The starting design is an antibody Fv modelled against a bacterial BolA family transcriptional regulator.

Starting design: VH: EVQLVQSGAEVKKPGASVKVSCKASGYTSTNNHFHWVRQAPGQGLEWIGYINTNLGTTTYRRKFQGRVTMTADTSTSTVYMELSSLRSEDTAVYYCARPRYPLNGNLMAYWGQGTLVTVSS VL: DVQVTQSPSSLSASVGDRVTITCRSSQSLLDPFGVFQLSWYLHKPGKAPQLLIYEASNRASGVPDRFSGSGSGTDFTLTISSLQPEDFATYYCQQDRHLPYTFGQGTKVEIK

Target: MITLETIQKTIESNLPGSQVQVVDLTGTGDHIEVTVVSKDFEGKSPLERHRMIYNMFGADVGGAIHALSIKARTPDAKTP

Folding the sequences together gives this model.
């Protein structure tokens, strides 16, 4: 069963030590935003970081997860 | 090191079902995509589908829809594929496979040893 | 379904030969991130398949440098620069861009 908790656990298991926030953007359970802070993003472009997260879900993006929006940061990055 | 150990060979009659297990070990998480692929005698590799144990979702190739069921038991680090209404053309070696990291759920980096399923009258 | 077609279906070669196998997809394998979702596997009878190349050109962990992948769009190549005795096997390309994921028909590399 896809839930915000299972999405969060998926990311946390793939990126040990990450900080993960998952938001249901529309209340429908399938338009999801994730904010991920991980040292594993160091040296990676924004596009590469997004692909890393998308690949955790494979074909479920565009399926059970209809829309996935990603904010991917390193631990030392300042927010504007 | 990741190891995938599958259940032993099966002989079945047409119309029966088979359930193949795939146990993950060696400091691996079962929270991943697990693919199933088969190879019939003299044929190439055929992708059957996968289970995403993190999400509890499955994706099946259309030709198997309605005959295949993939499940997981996270307490034993084991995934299963059950194929029902067996036909002689289902005779094949069945493999489970998973990515090295969940970061690419489509890659089949680690493979089980294969399970021969023979369907004969 | 997206078809991936290998050429040749079989070849005979000697240890030390350069071997080239091609894979052509009926649709582009480019993903939205600029990556080609094409992998190569080695398969010997009685053994599990082994991942060699992923994302068209990346060598999997532990795969010797003599294996390389290249290509783009719909046309891809696996090259073995100097064939070794352990390389006699059947090779498969596989796309994972479009469901259902599909394998090529295989290329059998035999001892001459």
């Amino acid at each position: 069963m896809i839930t915000l908790e299972t999405i969060q656990k998926t990311i946390e298991s793939n990126l040990p030590g990450s900080q993960v926030q998952v938001v249901d953007l529309t209340g429908t359970g399938d338009h999801i935003e994730v904010t991920v802070v991980s040292k594993d993003f160091e040296g990676k472009s924004p596009l590469e970081r997004h692909r890393m997260i998308y690949n955790m879900f494979g074909a479920d993006v565009g399926g059970a997860i209809h829309a996935l929006s990603i904010k991917a940061r390193t631990p030392d990055a300042k927010t504007p | 090191e990741v190891q995938l150990v599958q259940s032993g060979a099966e002989v079945k009659k047409p119309g029966a079902s088979v359930k193949v297990s795939c146990k993950a070990s060696g400091y691996t998480s079962t929270n991943n995509h697990f693919h199933w692929v088969r190879q019939a005698p003299g044929q190439g590799l055929e992708w059957i589908g996968y289970i995403n144990t993190n999400l509890g979702t499955t994706t099946y190739r259309r030709k198997f829809q309605g005959r295949v069921t993939m499940t997981a038991d996270t307490s034993t680090s084991t995934v299963y594929m059950e194929l029902s209404s067996l036909r002689s053309e289902d005779t094949a070696v069945y493999y489970c496979a998973r990515p090295r990291y969940p970061l690419n759920g489509n890659l089949m980096a680690y493979w089980g040893q294969g399970t021969l399923v023979t369907v004969s009258s | 379904d997206v078809q991936v077609t290998q050429s040749p279906s079989s070849l005979s070669a000697s240890v030390g030969d350069r071997v080239t196998i091609t894979c052509r997809s009926s649709q582009s394998l480019l993903d939205p991130f600029g990556v080609f979702q094409l992998s190569w596997y080695l398969h010997k009878p009685g053994k599990a398949p082994q991942l060699l190349i992923y994302e068209a050109s990346n060598r999997a962990s532990g795969v010797p440098d003599r294996f390389s992948g290249s290509g783009s769009g719909t046309d891809f190549t696996l090259t073995i620069s100097s064939l070794q005795p352990e390389d006699f096997a059947t090779y498969y390309c596989q796309q994972d861009r479009h469901l259902p994921y599909t394998f090529g028909q295989g290329t059998k590399v035999e001892i001459k």

All structures and binding changes here are computational predictions, unconfirmed by measurement. Numbering is sequential along each chain; H: and L: mark the antibody's heavy and light chains, and target residues have no prefix.

CDR-H2 sets H:L55 among I2, T6, I7 and F57 and hydrogen-bonds to D60. CDR-H3 lies along N14, N55 and M56, while the light chain meets the helix bearing R51. This design is our first reference.

Problem: Does rearranging a side chain's branches, with H:L55I in CDR-H2, matter?

Solution: The candidate underperforms in silico. Leucine contacts I2, T6, I7, F57 and D60, and its backbone bonds to that of M1. Isoleucine cannot be placed reliably; branching nearer the backbone may spoil the fit.

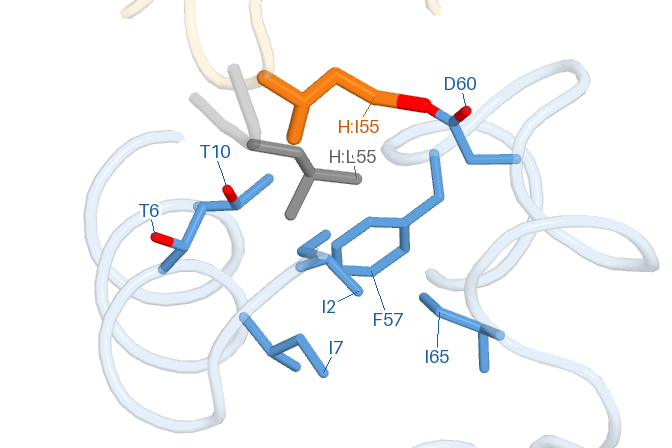
H:L55I near I2, I7 and F57, with the old side chain gray, the new one orange and target residues blue. Here and below, any dashes link polar atoms that lie close in one sampled model; the discussion ignores those that don't recur across predictions.

Problem: What happens when H:L103K adds charge to CDR-H3?

Solution: Predicted affinity holds steady. A backbone hydrogen bond to N14 and packing against M56 give way to contact with M52, while H:L55 loses M1 and T6. The reference stays.

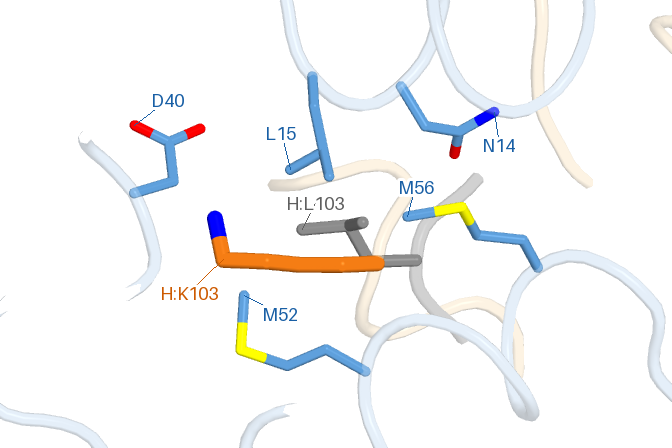
H:L103K with N14, M52 and M56.

Problem: What if H:N104G removes the neighbouring side chain?

Solution: The prediction is a draw, so asparagine remains. It rests against N55, which glycine only grazes, suggesting that this packing contributes little.

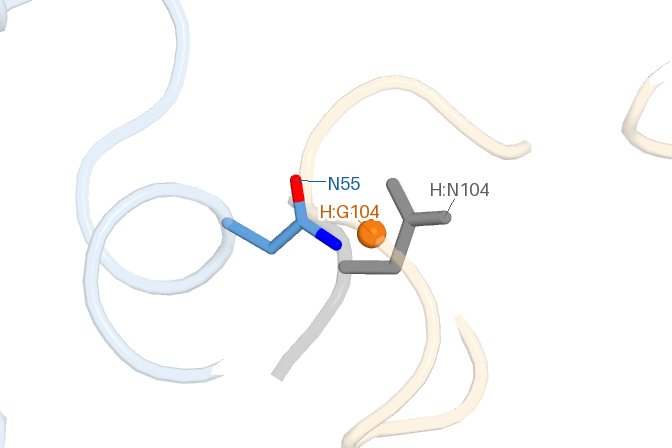
H:N104G beside N55.

Problem: How does L:E55T, removing a charge from CDR-L2, fare?

Solution: It scores about level with the reference and is not kept. Threonine gives up the salt bridge to R51, and CDR-H2 loses contacts with M1, I2 and T6. The contacts do not explain why this costs so little.

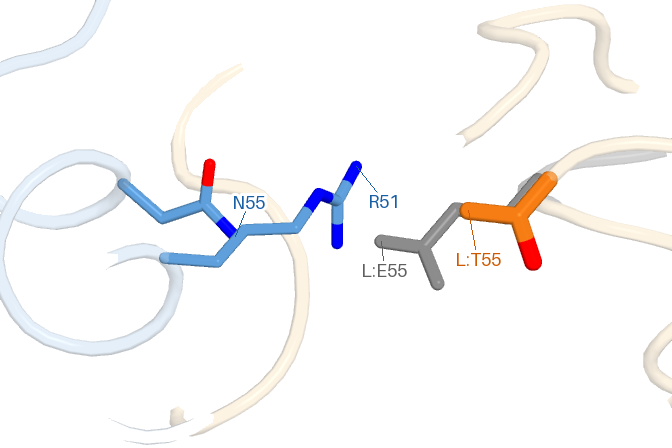
L:E55T with R51 and N55.

Problem: Does replacing a rigid CDR-H3 proline, through H:P102T, change anything?

Solution: Little change in affinity is expected, and proline stays. Its packing against N14 dwindles to a glancing touch with threonine, and H:L55 loses its bond to M1. Neither contact appears decisive.

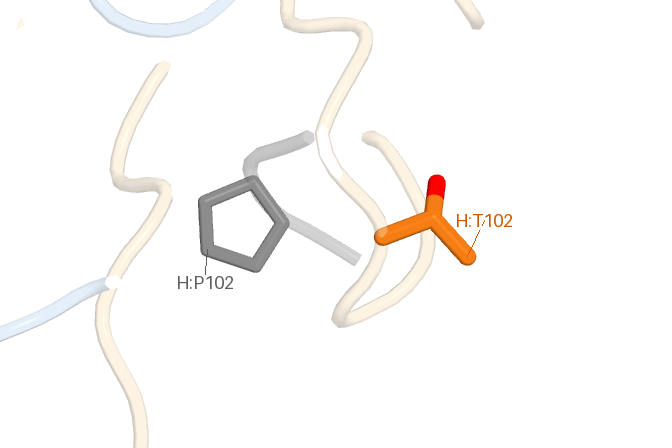
H:P102T, with the old binder laid onto the new pose.

Problem: Back in CDR-L2, what about the similarly sized amide of L:E55Q?

Solution: This candidate comes out behind in the prediction. Glutamine cannot form the R51 salt bridge, and its placement is uncertain. Since threonine is tolerated, lost charge alone cannot be the explanation.

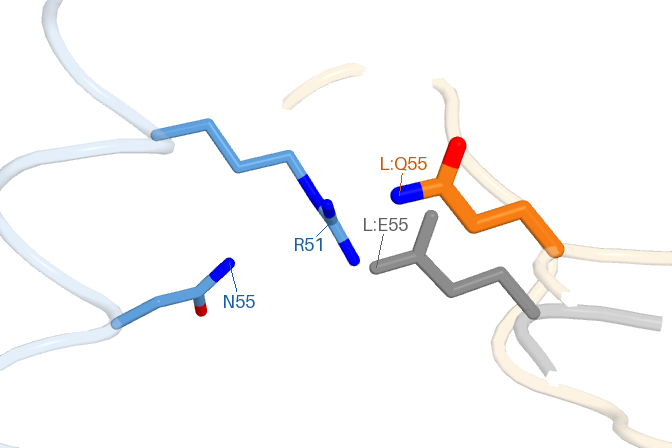
L:E55Q with R51 and N55.

Problem: How does a nonpolar side chain fare in CDR-H1, with H:H33L?

Solution: The two designs roughly tie in silico. Histidine lies against F57, whereas leucine merely brushes M56, so the added hydrophobicity seems to find little use. Histidine is retained.

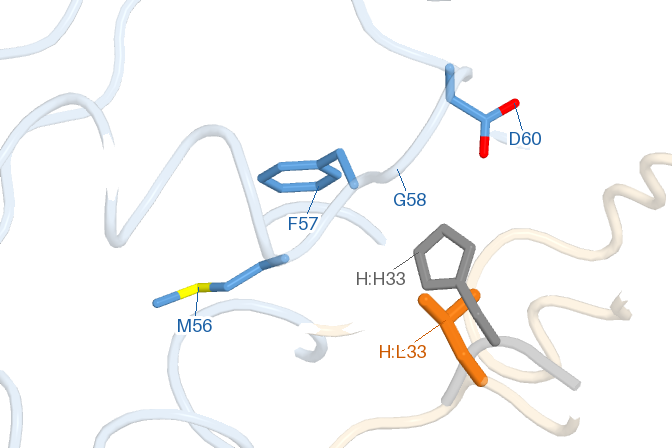
H:H33L near M56, F57 and D60.

Problem: What does an aromatic ring do in CDR-H2, with H:L55Y?

Solution: It is expected to reduce affinity. No dependable arrangement replaces leucine's seat among I2, I7 and F57. Together with isoleucine, tyrosine suggests that this patch selects for shape as well as hydrophobicity.

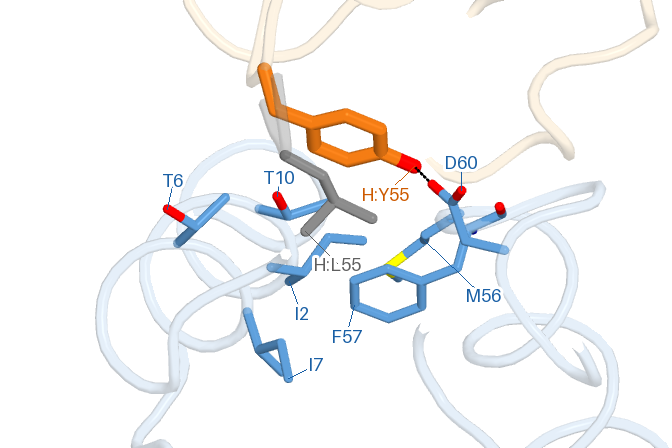
H:L55Y among I2, T6, I7 and F57.

Problem: And a longer, nonpolar side chain in CDR-H3, H:N104M?

Solution: The prediction hardly moves, and the reference stands. Methionine makes less contact with N55 than asparagine does, and H:L55 loses M1 and T6. As with glycine, the position appears permissive.

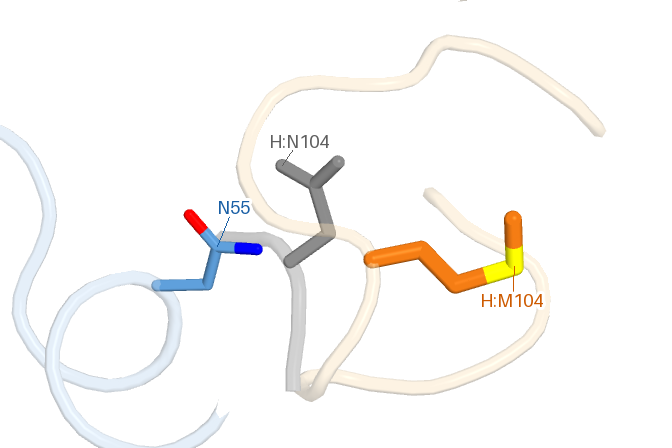
H:N104M beside N55.

Problem: What follows when H:N54L swaps an amide for a hydrocarbon in CDR-H2?

Solution: The mutation is expected to enhance affinity, and this candidate becomes the reference. Both residues lean on the helical T10, but leucine may suit its methyl group better and be easier to shield from water. The gain comes despite H:Y50 losing its hydrogen bond to the A59 backbone.

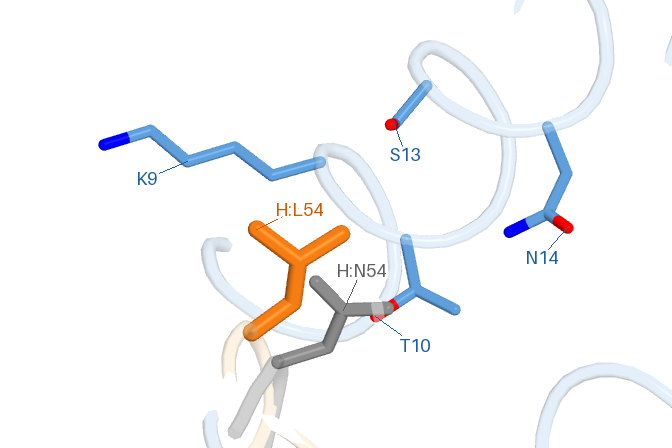
H:N54L with K9, T10, S13 and N14.

Problem: With H:N54L in place, how does the bulkier H:T57Y fare in the same loop?

Solution: It scores below the reference. Threonine sits against D60 and hydrogen-bonds to it. Tyrosine has no trustworthy placement, and its hydroxyl probably extends too far to do the same job.

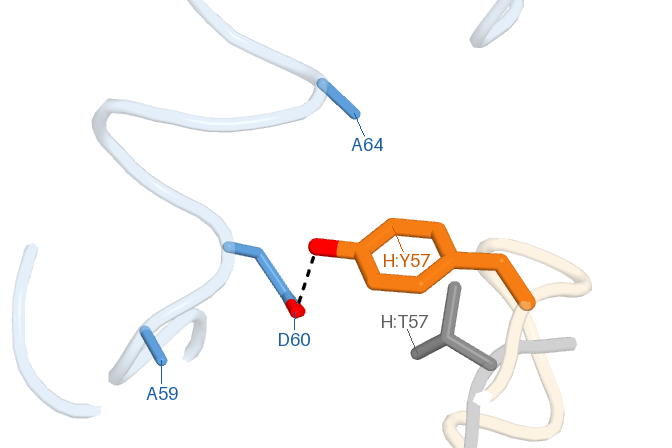
H:T57Y near A59, D60 and A64.

Problem: What if L:F33V makes a CDR-L1 side chain smaller?

Solution: Predicted affinity falls. Phenylalanine spans L47, H50, R51 and Y54 along a target helix. The model leaves valine's position unresolved, but it is plausibly too short to cover that surface.

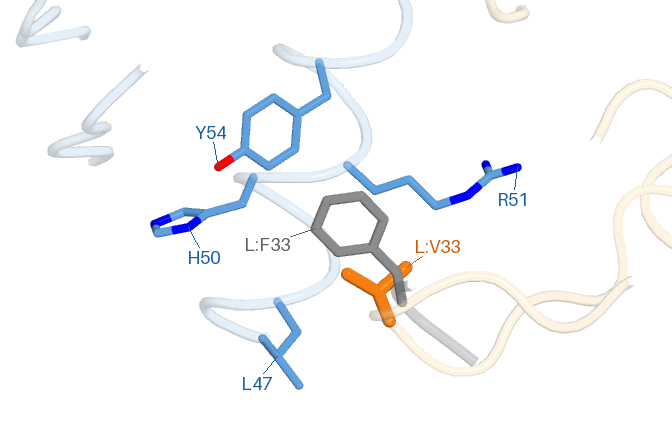
L:F33V with L47, H50, R51 and Y54.

Problem: Does exchanging aromatics in CDR-H2, with H:Y50W, make a difference?

Solution: The candidate underperforms in silico. Tyrosine only skims A59 in this reference, while tryptophan packs against both G58 and A59. More contact is no guarantee of improvement, and the cause of the setback is unclear.

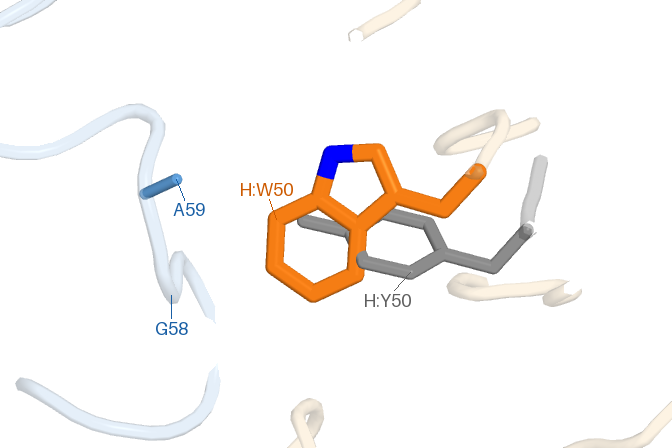
H:Y50W beside G58 and A59.

Problem: How does CDR-L1 respond to the extra bulk of L:V35W?

Solution: It comes out behind in the prediction. Valine rests against R51, whereas tryptophan finds no convincing position. The large ring may crowd the helix.

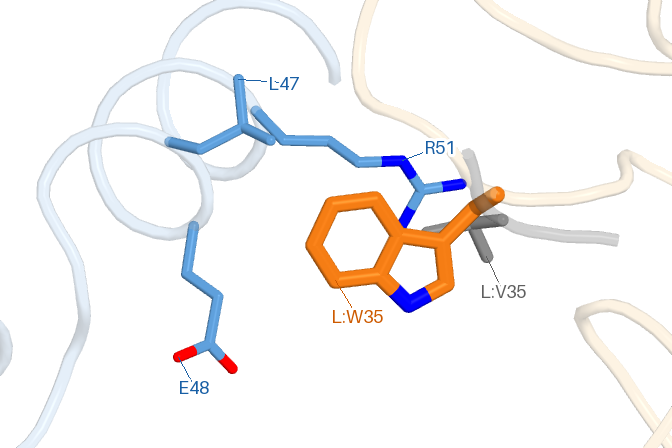
L:V35W near L47, E48 and R51.

Problem: What does an acidic side chain, H:T57D, bring to CDR-H2?

Solution: It is expected to reduce affinity sharply. Threonine's hydrogen bond to D60 is exchanged for a likely repulsion between carboxylates, although the new geometry is uncertain. Both replacements here point to a preference for a small hydrogen-bond donor.

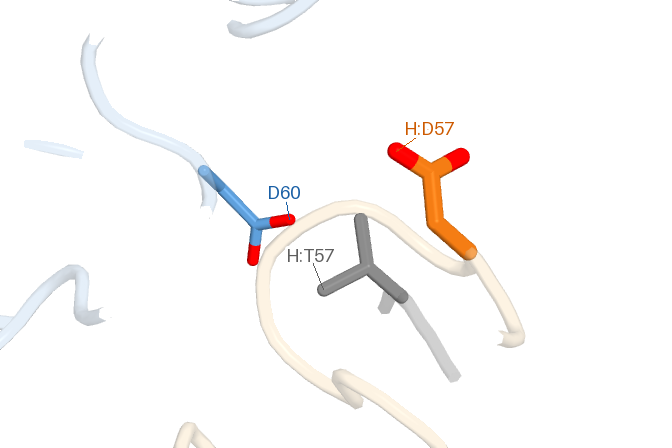
H:T57D beside D60.

Problem: What happens when L:Y101F removes a hydroxyl from CDR-L3?

Solution: The candidate scores far above the reference and replaces it. Tyrosine has no steady target contact, and phenylalanine only grazes A59. Elsewhere, H:H33 gains hydrogen bonds to D60 and the F57 backbone, and H:Y50 gains one to D60, while L:D31 loses its salt bridge to R51. The benefit is probably indirect, arising as the heavy chain resettles around D60.

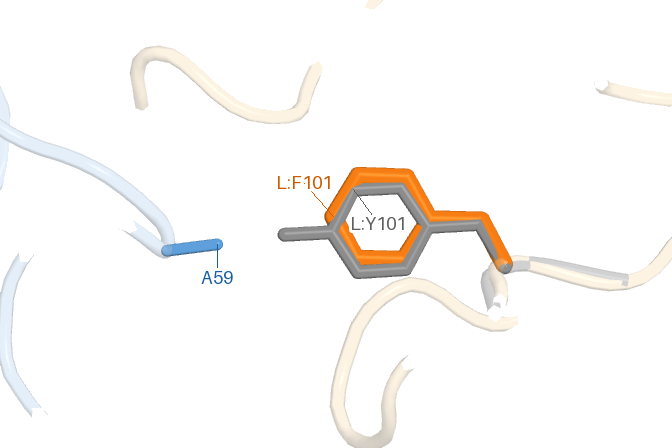
L:Y101F near A59, with the old binder laid onto the new pose.

Problem: On this background, how does a positive charge in CDR-H2, H:Y50K, fare?

Solution: It scores below the reference. Lysine forms a salt bridge with D60, replacing tyrosine's hydrogen bond there and its packing against A59 and D60. H:H33 trades its bonds to F57 and D60 for one to the M56 backbone, and H:N104 loses a bond to N55. The new charge pair apparently cannot compensate, even with the L:D31 salt bridge restored and H:L103 touching N14.

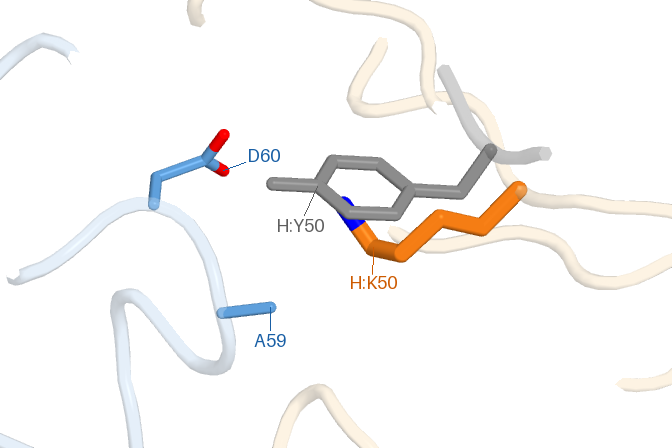
H:Y50K with A59 and D60.

The best design overall carries H:N54L and L:Y101F. It far outperforms the start in silico, with moderate confidence in its modelled interface.

Final design: VH: EVQLVQSGAEVKKPGASVKVSCKASGYTSTNNHFHWVRQAPGQGLEWIGYINTLLGTTTYRRKFQGRVTMTADTSTSTVYMELSSLRSEDTAVYYCARPRYPLNGNLMAYWGQGTLVTVSS VL: DVQVTQSPSSLSASVGDRVTITCRSSQSLLDPFGVFQLSWYLHKPGKAPQLLIYEASNRASGVPDRFSGSGSGTDFTLTISSLQPEDFATYYCQQDRHLPFTFGQGTKVEIK

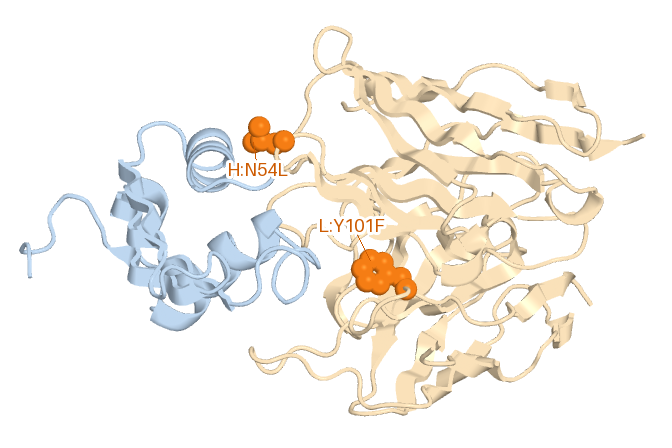
The final complex, with the target pale blue, the binder pale orange and the side chains changed by H:N54L and L:Y101F as orange spheres.

What, then, does this target want? The predictions favor neutral hydrogen-bond donors around D60, supplied by H:H33, H:Y50, H:N52 and the compact H:T57. They favor leucine at H:55 for the patch formed by I2, I7 and F57, and leucine at H:54 against K9 and T10. Along the R51 helix, they prefer aromatic L:F33 beside small L:V35, with glutamate or threonine at L:55. Phenylalanine is preferred to tyrosine at L:101, though it scarcely meets the target. CDR-H3 holds N55 largely through its backbone, and positions H:102 to H:104 tolerate the mutations tried on the starting design.

The predictions argue most strongly against an acid at H:57, next to D60. They also disfavor reshaping H:L55, shrinking L:F33, putting larger rings at H:50, H:57 or L:35, and using lysine at H:50 or glutamine at L:55.